# Reading a minibinder's interface with a DUF3630 protein

The starting design is a helical minibinder of 80 residues, set against a DUF3630 domain-containing protein from Gammaproteobacteria.

Target: MSTNSYSFKINSTVAKAHKQLNIESINPNIDWDSFLSFSQWLIDIIDGHFISHDLGADLHRVSFEFEETRLVLTFEENSDSVWIELDNNADIDVLTFICQLLKSYE

Starting design: DAAEERRRAVKEAAALFRRLLEENSPEEAAELAERELERMLEELRRRGYSEHEVKVFEIFGRYLFFKLMKEFMRERRRRQ

This is the structural model for those sequences.
Amino acid sequence: MSTNSYSFKINSTVAKAHKQLNIESINPNIDWDSFLSFSQWLIDIIDGHFISHDLGADLHRVSFEFEETRLVLTFEENSDSVWIELDNNADIDVLTFICQLLKSYE
Amino acid sequence: DAAEERRRAVKEAAALFRRLLEENSPEEAAELAERELERMLEELRRRGYSEHEVKVFEIFGRYLFFKLMKEFMRERRRRQ
Repeated sequence: MSTNSYSFKINSTVAKAHKQLNIESINPNIDWDSFLSFSQWLIDIIDGHFISHDLGADLHRVSFEFEETRLVLTFEENSDSVWIELDNNADIDVLTFICQLLKSYE
Repeated sequence: DAAEERRRAVKEAAALFRRLLEENSPEEAAELAERELERMLEELRRRGYSEHEVKVFEIFGRYLFFKLMKEFMRERRRRQ
């Protein structure tokens, strides 16, 4: 059970071309090593289900499921960017809902 | 655990919303679902849940009905 908690801000614009939701101003700050703990915490507060964790060269990806939809939470090392995106051609409405839900935790 | 109780309450709401959609026109189901959701929110407040916890449940409930409505309408299209 994770006891850590974080604050963050959600970029309210879901870019249609990219279909992603950016998570900004994460406090306490996270990095490559702590991203997994942040991810597990974030997925838990939205009632998501963790699936897998993948370490690439510059991308740290966590796959999860929310309401039968696959999503990916990504940390990019060079920019310290964090975002959620749909894993495939899933319904964009899920991202809109996740945005609304995460904003309630801001 | 409030999160676990929320998950249970959401599952119960799903069963109710499916029944409303099966037994009523879409317009009637939406009106009934709104009333039932309001009743559920008031019950959560009576049990001492915080304003934030009630808001989270409301968000889940509205999304859940929206999703079930879309699935219900999609199935009707397939039958035609």

The binder's helix 3 lies across a hydrophobic patch formed by target Phe66, Phe97, Leu101 and Tyr105. Around it, binder lysines pair with the acidic target residues Glu67, Asp91 and Asp93, while arginines from helix 1 reach target Asp44 and Asp47.

All structures and outcomes here are computed, and binding has not been measured. Each variant is compared with the parent, the best design so far. Residues belong to the binder unless marked as the target's.

## Helix 3 and the hydrophobic patch

Phe60 rests against target Asp47, Phe66, Phe97 and Leu101. What does F60A do?

Prediction: The variant is expected to bind more weakly, and it cannot be placed reliably on the target. Alanine is probably too short to reach these neighbors.

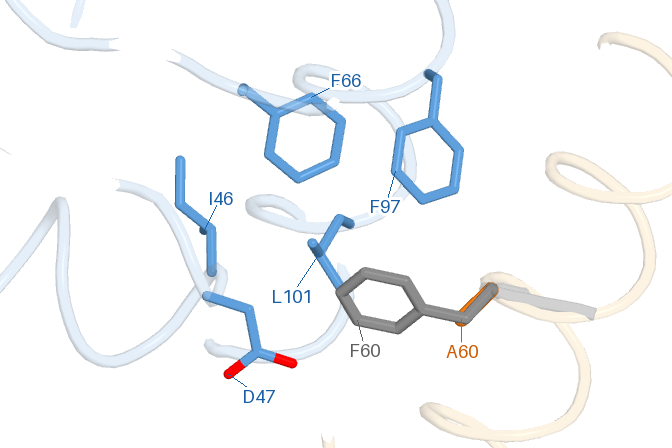
F60A overlaid on the parent's pose near target Asp47, Phe66, Phe97 and Leu101, with the old side chain gray, the new one orange and target residues blue. These views use one predicted model apiece and draw its polar contacts as dashes; the discussion ignores those that don't recur across predictions.

Val56 touches target Leu101 and Tyr105, and Tyr63 touches target Glu67 and Phe97. What if V56L+Y63W enlarges both?

Prediction: It underperforms in silico, with no dependable placement. Either larger side chain might crowd the interface.

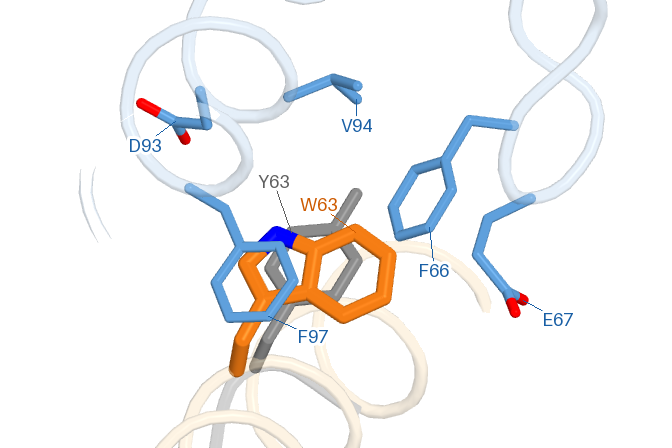
Y63W beside target Glu67, Val94 and Phe97.

Ile59 meets target Phe97 and Gln100. How does I59T+Y63F fare, shrinking it and removing the hydroxyl from Tyr63?

Prediction: Computed binding is weaker and the pose uncertain. Lost hydrophobic surface or the missing hydroxyl could be responsible.

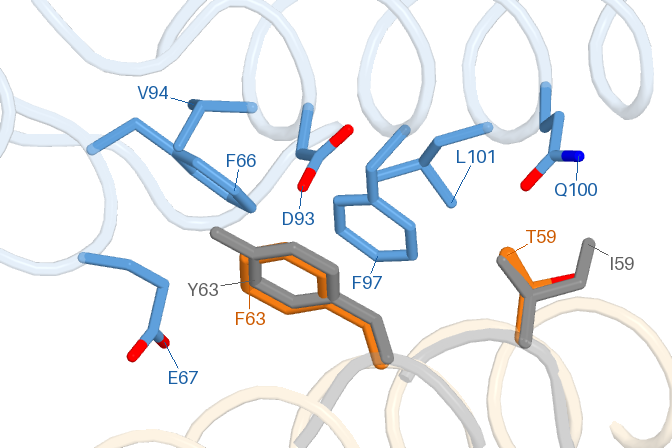
I59T+Y63F with target Glu67, Phe97 and Gln100.

His52 hydrogen-bonds to the backbone of target Ser104 and leans on target Tyr105. What follows when H52N+I59N puts asparagine here and in place of Ile59?

Prediction: The modelled effect is negative, and no clear arrangement emerges. Small polar side chains may cover the patch poorly, though neither edit is isolated.

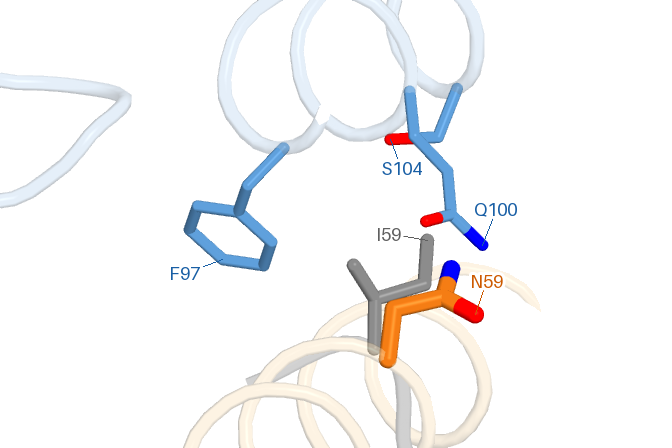
I59N overlaid on the parent's pose, near target Phe97, Gln100 and Ser104.

## Helix 1 and the periphery

Arg6 forms a salt bridge with target Asp47. What comes of R6H?

Prediction: This variant is predicted to bind more weakly, and its position is unresolved. Histidine, shorter and mostly neutral, probably cannot maintain the bridge.

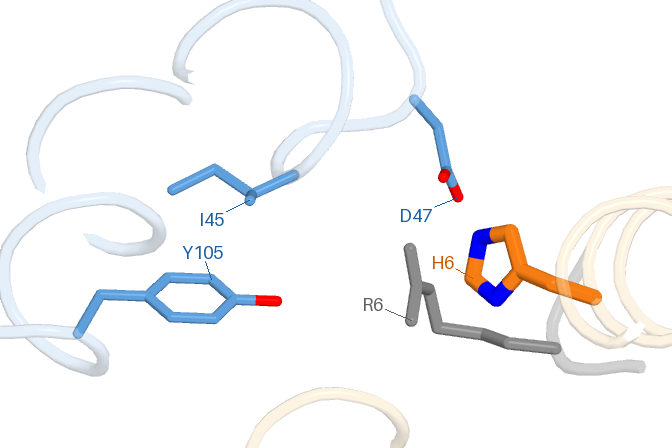
R6H overlaid on the parent's pose, near target Ile45, Asp47 and Tyr105.

Ala3 has no lasting contact with the target. Does A3G matter?

Prediction: Computed binding is about the same, so the parent stays. Glycine finds no partner either, which may explain the indifference.

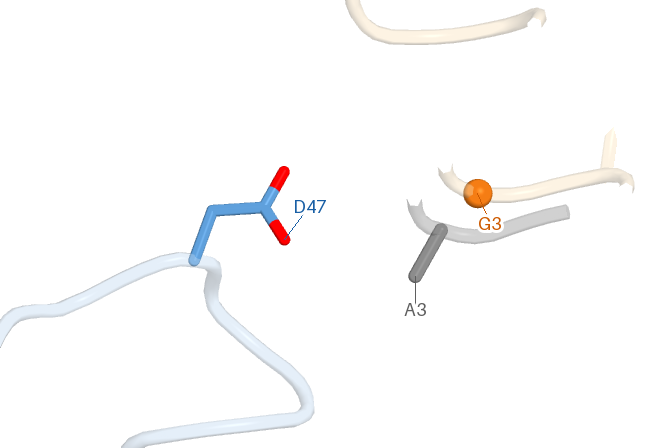
A3G with target Asp47.

Neither Tyr49, in a loop, nor Leu64, in helix 3, consistently touches the target. What about Y49A+L64V?

Prediction: It outperforms in silico and becomes the parent. Neither new residue makes a steady contact, so the contacts leave the gain unexplained.

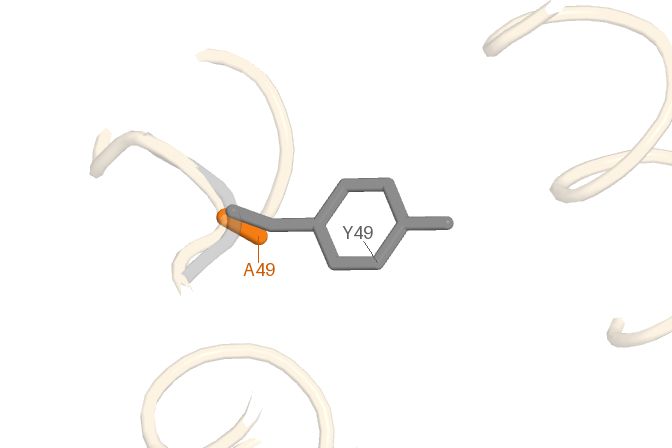
Y49A, with no target residue near enough to draw.

## Where the patch meets its acidic rim

Lys67 engages both the charge and the backbone of target Glu67, while Val56 still touches target Leu101 and Tyr105. How does V56L+K67G compare?

Prediction: Modelled binding is much weaker, with no trustworthy pose. Glycine removes a salt bridge and may loosen the helix, but the leucine could also contribute.

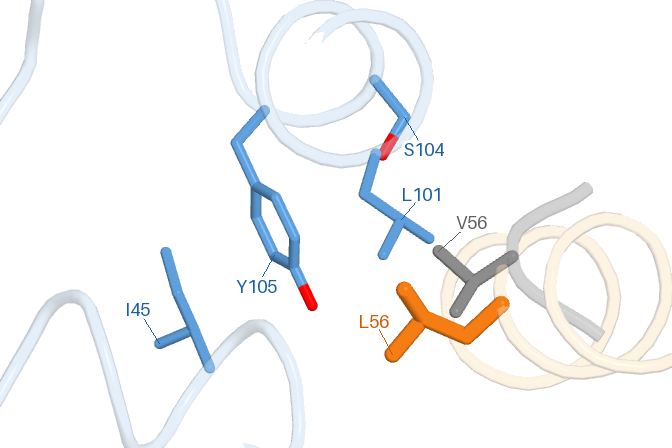
V56L among target Ile45, Leu101, Ser104 and Tyr105.

Return to Phe60, against target Asp47, Phe66, Phe97 and Leu101. What happens when F60K puts a charge there?

Prediction: The variant is predicted to bind far more tightly, and F60K is carried forward. Lys60 forms salt bridges with target Asp47 and Glu67, hydrogen-bonds to the former's backbone, and still touches target Phe66. The binder shifts: His52 moves from target Ser104 to target Ile45, Lys55 reaches target Ser104, and Arg7 loses its bridge to target Asp47.

Lysine seems to suit this boundary because its hydrocarbon stem can lie against a ring while its tip reaches the acids. Alanine offers neither feature.

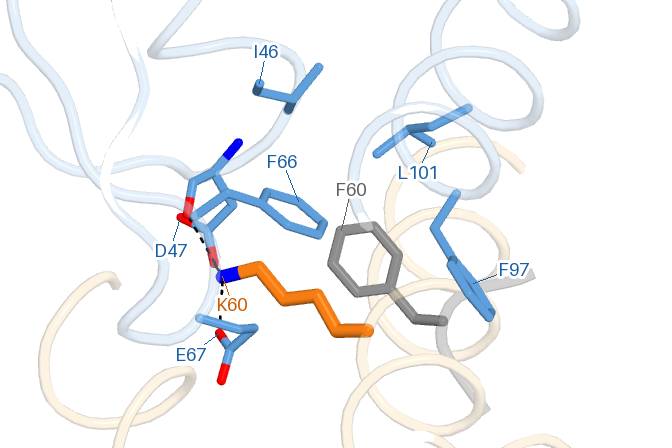
F60K with target Asp47, Phe66 and Glu67.

Ile59 now sits on target Phe97 and Leu101. What does a ring do here, in I59Y?

Prediction: The computed effect is negative. Tyr59 touches target Gln100 and Leu101 but leaves target Phe97, and Val56 loses target Leu101. The ring may disturb the close fit of helix 3.

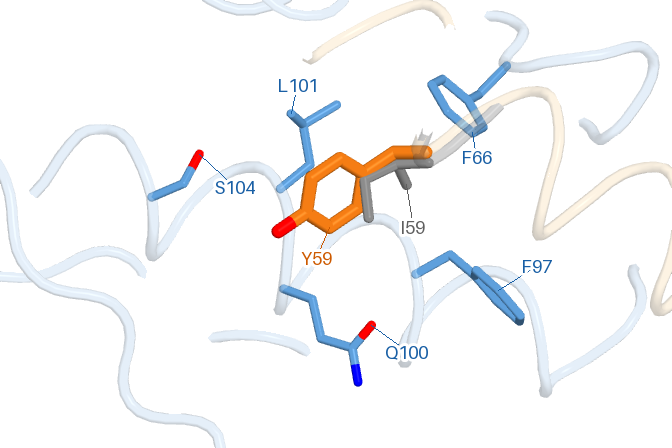
I59Y beside target Phe97, Gln100 and Leu101.

Arg6 still pairs with target Asp47, and Lys67 hydrogen-bonds to the backbone of target Glu67. What is the effect of R6L+K67E?

Prediction: It underperforms badly in silico. Leu6 loses contact, the binder's new glutamate only grazes target Val94, and His52 slips back to target Ser104. A more negative binder plausibly suits this acidic rim less well.

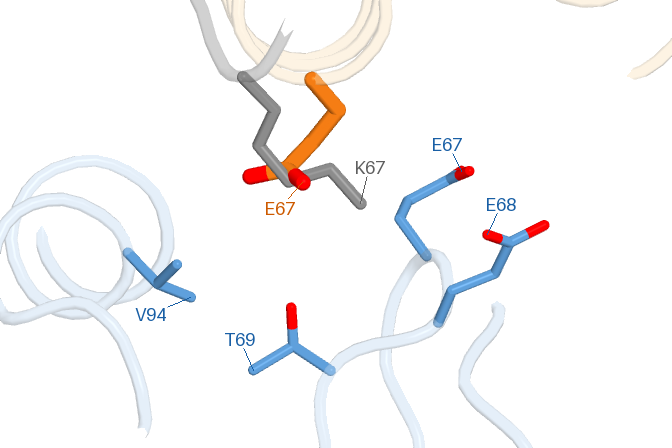
K67E near target Glu67, Glu68, Thr69 and Val94.

Ile59 and Arg62 both touch target Phe97. Where does I59H+R62K lead?

Prediction: Expected binding is weaker. Lys62 keeps that contact, while His59 trades it for target Gln100, as tyrosine does. The resemblance points toward position 59 without proving it responsible.

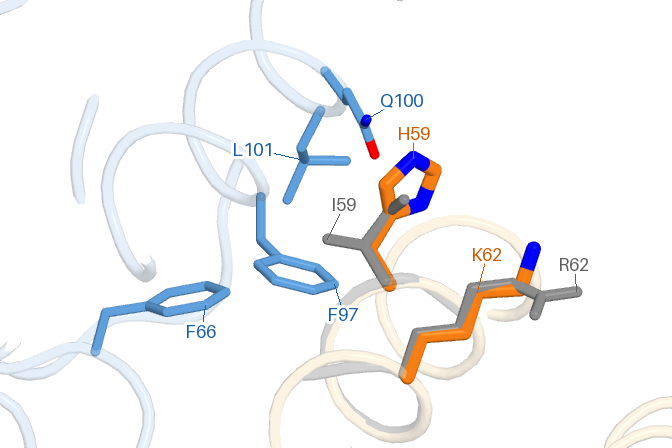
I59H+R62K with target Phe97, Gln100 and Leu101.

## Helix 1 beside the rim

R6L+K11R replaces Arg6, a partner of target Asp47, and Lys11, which has no regular partner. What should we expect?

Prediction: Modelled binding is far weaker. Neither new residue holds the target, and His52 leaves target Ile45. Arg7 takes up the bridge to target Asp47, apparently without making up for Arg6, whose loss is the likelier cause given R6H.

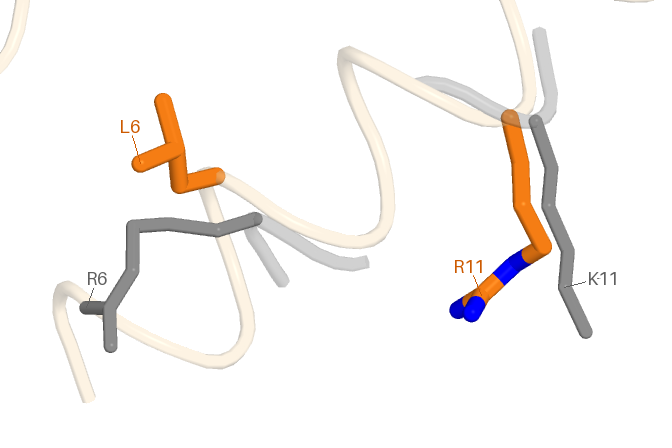
R6L+K11R, with the parent overlaid on the variant's pose and no target residue in drawing range.

Val10 only brushes target Glu67. Does V10I change anything?

Prediction: The computed effect is about neutral, and the parent stays. Ile10 makes the same glancing contact, suggesting room for a slightly larger nonpolar group.

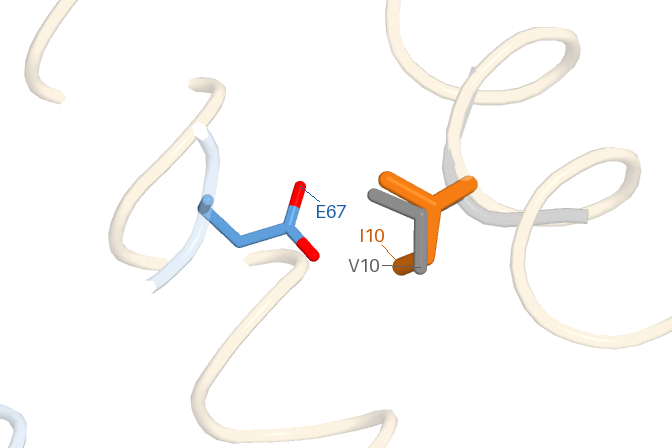
V10I near target Glu67.

## Along helix 3 and its flanks

His52 contacts target Ile45 and Tyr105, while Tyr63 lies among target Phe66, Glu67, Val94 and Phe97 and hydrogen-bonds to target Thr69. How does H52Q+Y63I fare?

Prediction: It is predicted to bind much more weakly, in a different pose. Gln52 hydrogen-bonds to target Tyr105, and Ile63 lands among target Ile46, Asp47, Phe66 and Leu101. The original pair may help set the helix's position.

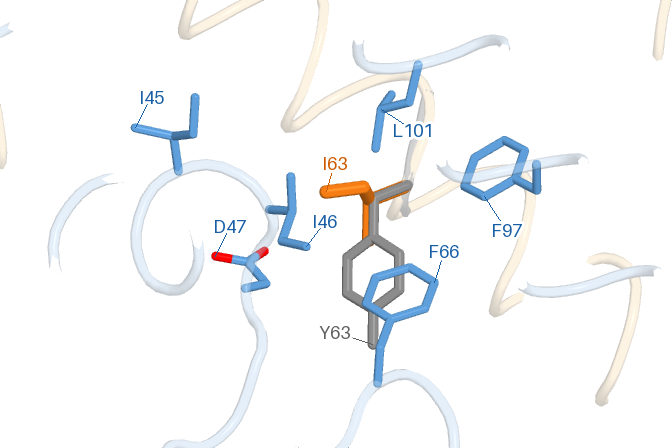
Y63I, with the parent overlaid on the variant's pose, near target Ile46, Asp47, Phe66 and Leu101.

The binder's own Phe66 lies against target Asp93 and Phe97. What does F66R bring?

Prediction: The modelled effect is strongly negative. Arg66 keeps both neighbors and adds a salt bridge to target Asp93, while Lys55 loses target Ser104. Perhaps the new ion pair cannot repay the loss of aromatic packing.

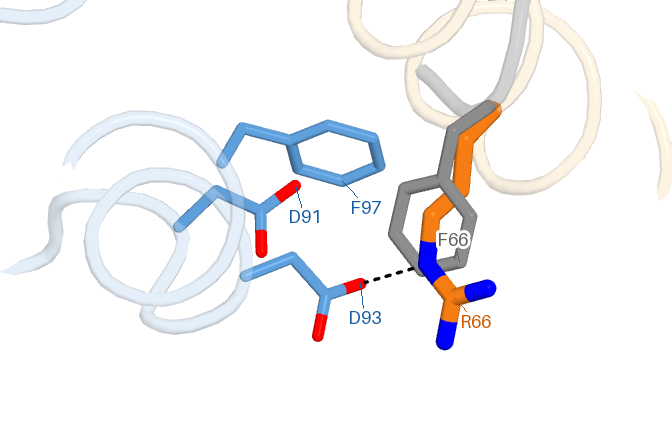
F66R with target Asp91, Asp93 and Phe97.

Lys55 touches target Ser104, and Val64 now touches target Glu67. What happens with K55Y+V64H?

Prediction: Computed binding is stronger, and both edits enter the parent. Tyr55 covers target Leu101 and Ser104, His64 hydrogen-bonds to target Glu67, and Arg62 and Tyr63 give up some packing. Broader cover of the patch, the new hydrogen bond, or both could explain the gain.

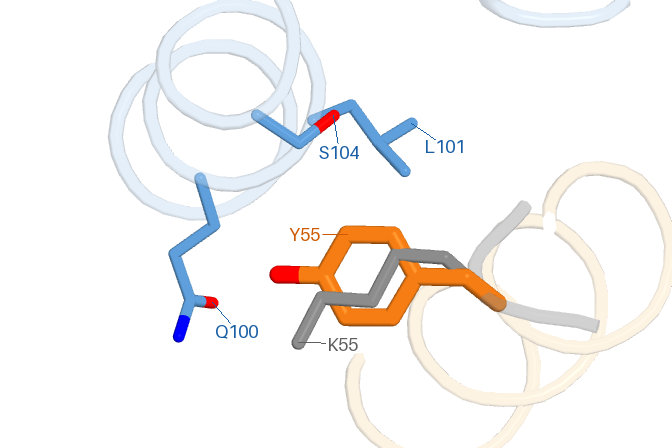
K55Y beside target Gln100, Leu101 and Ser104.

Tyr55 and Val56 share target Leu101. What if Y55N+V56Y moves the tyrosine one position along?

Prediction: The variant underperforms by a wide margin in silico and has no reliable placement. Asparagine may surrender useful packing, or position 56 may lack room for a ring.

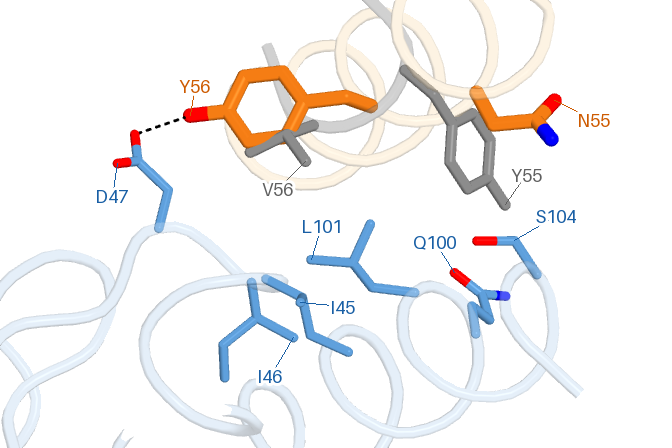
Y55N+V56Y near target Ile45, Leu101 and Ser104.

Val10 remains at the fringe of target Glu67. What does a positive charge do there, in V10K?

Prediction: Expected binding is much weaker. Lys10 does form a salt bridge with target Glu67, but Arg6, Ile59 and His64 each lose some packing. Since isoleucine is tolerated, a nonpolar residue here may help seat the neighboring side chains.

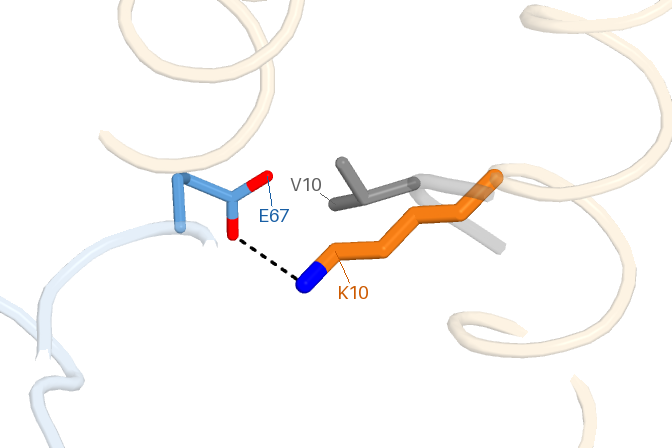
V10K with target Glu67.

## The whole interface

The best design carries Y49A+K55Y+F60K+L64H, with position 64 passing through valine on the way. It is predicted to bind far more tightly than the start, and its interface is modelled with confidence.

Final design: DAAEERRRAVKEAAALFRRLLEENSPEEAAELAERELERMLEELRRRGASEHEVYVFEIKGRYHFFKLMKEFMRERRRRQ

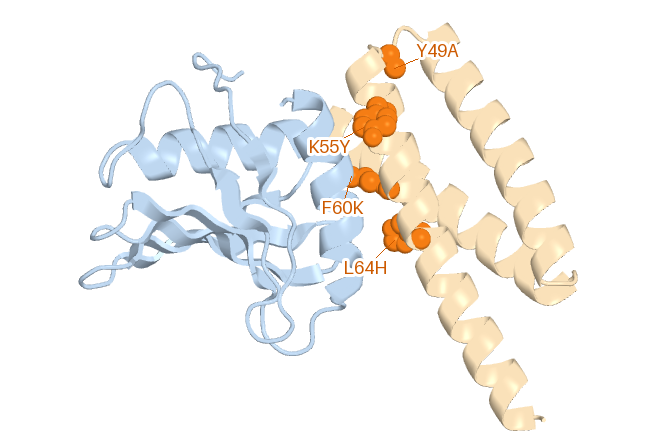
The final complex, with the target pale blue, the binder pale orange and side chains that differ from the start as orange spheres.

What does this target want? The predictions favor a helix that covers the hydrophobic patch with compact, branched Val56 and Ile59, flanked by aromatic Tyr55, Tyr63 and Phe66. For the acidic rim, they favor long positive side chains: Lys60 between target Asp47 and Glu67, and Arg6 on target Asp47. His52 and His64 supply hydrogen bonds at the edges. Single edits support the choices at positions 6, 59, 60 and 66, while the rest depend on paired edits and are less certain.

The predictions argue against truncating position 60, replacing Arg6, putting rings or polar residues at 59 and, more tentatively, enlarging 56 or removing Lys67. They also discourage adding positive charge simply because an acid is near: new salt bridges form at positions 10, 60 and 66, yet predicted binding improves only at 60.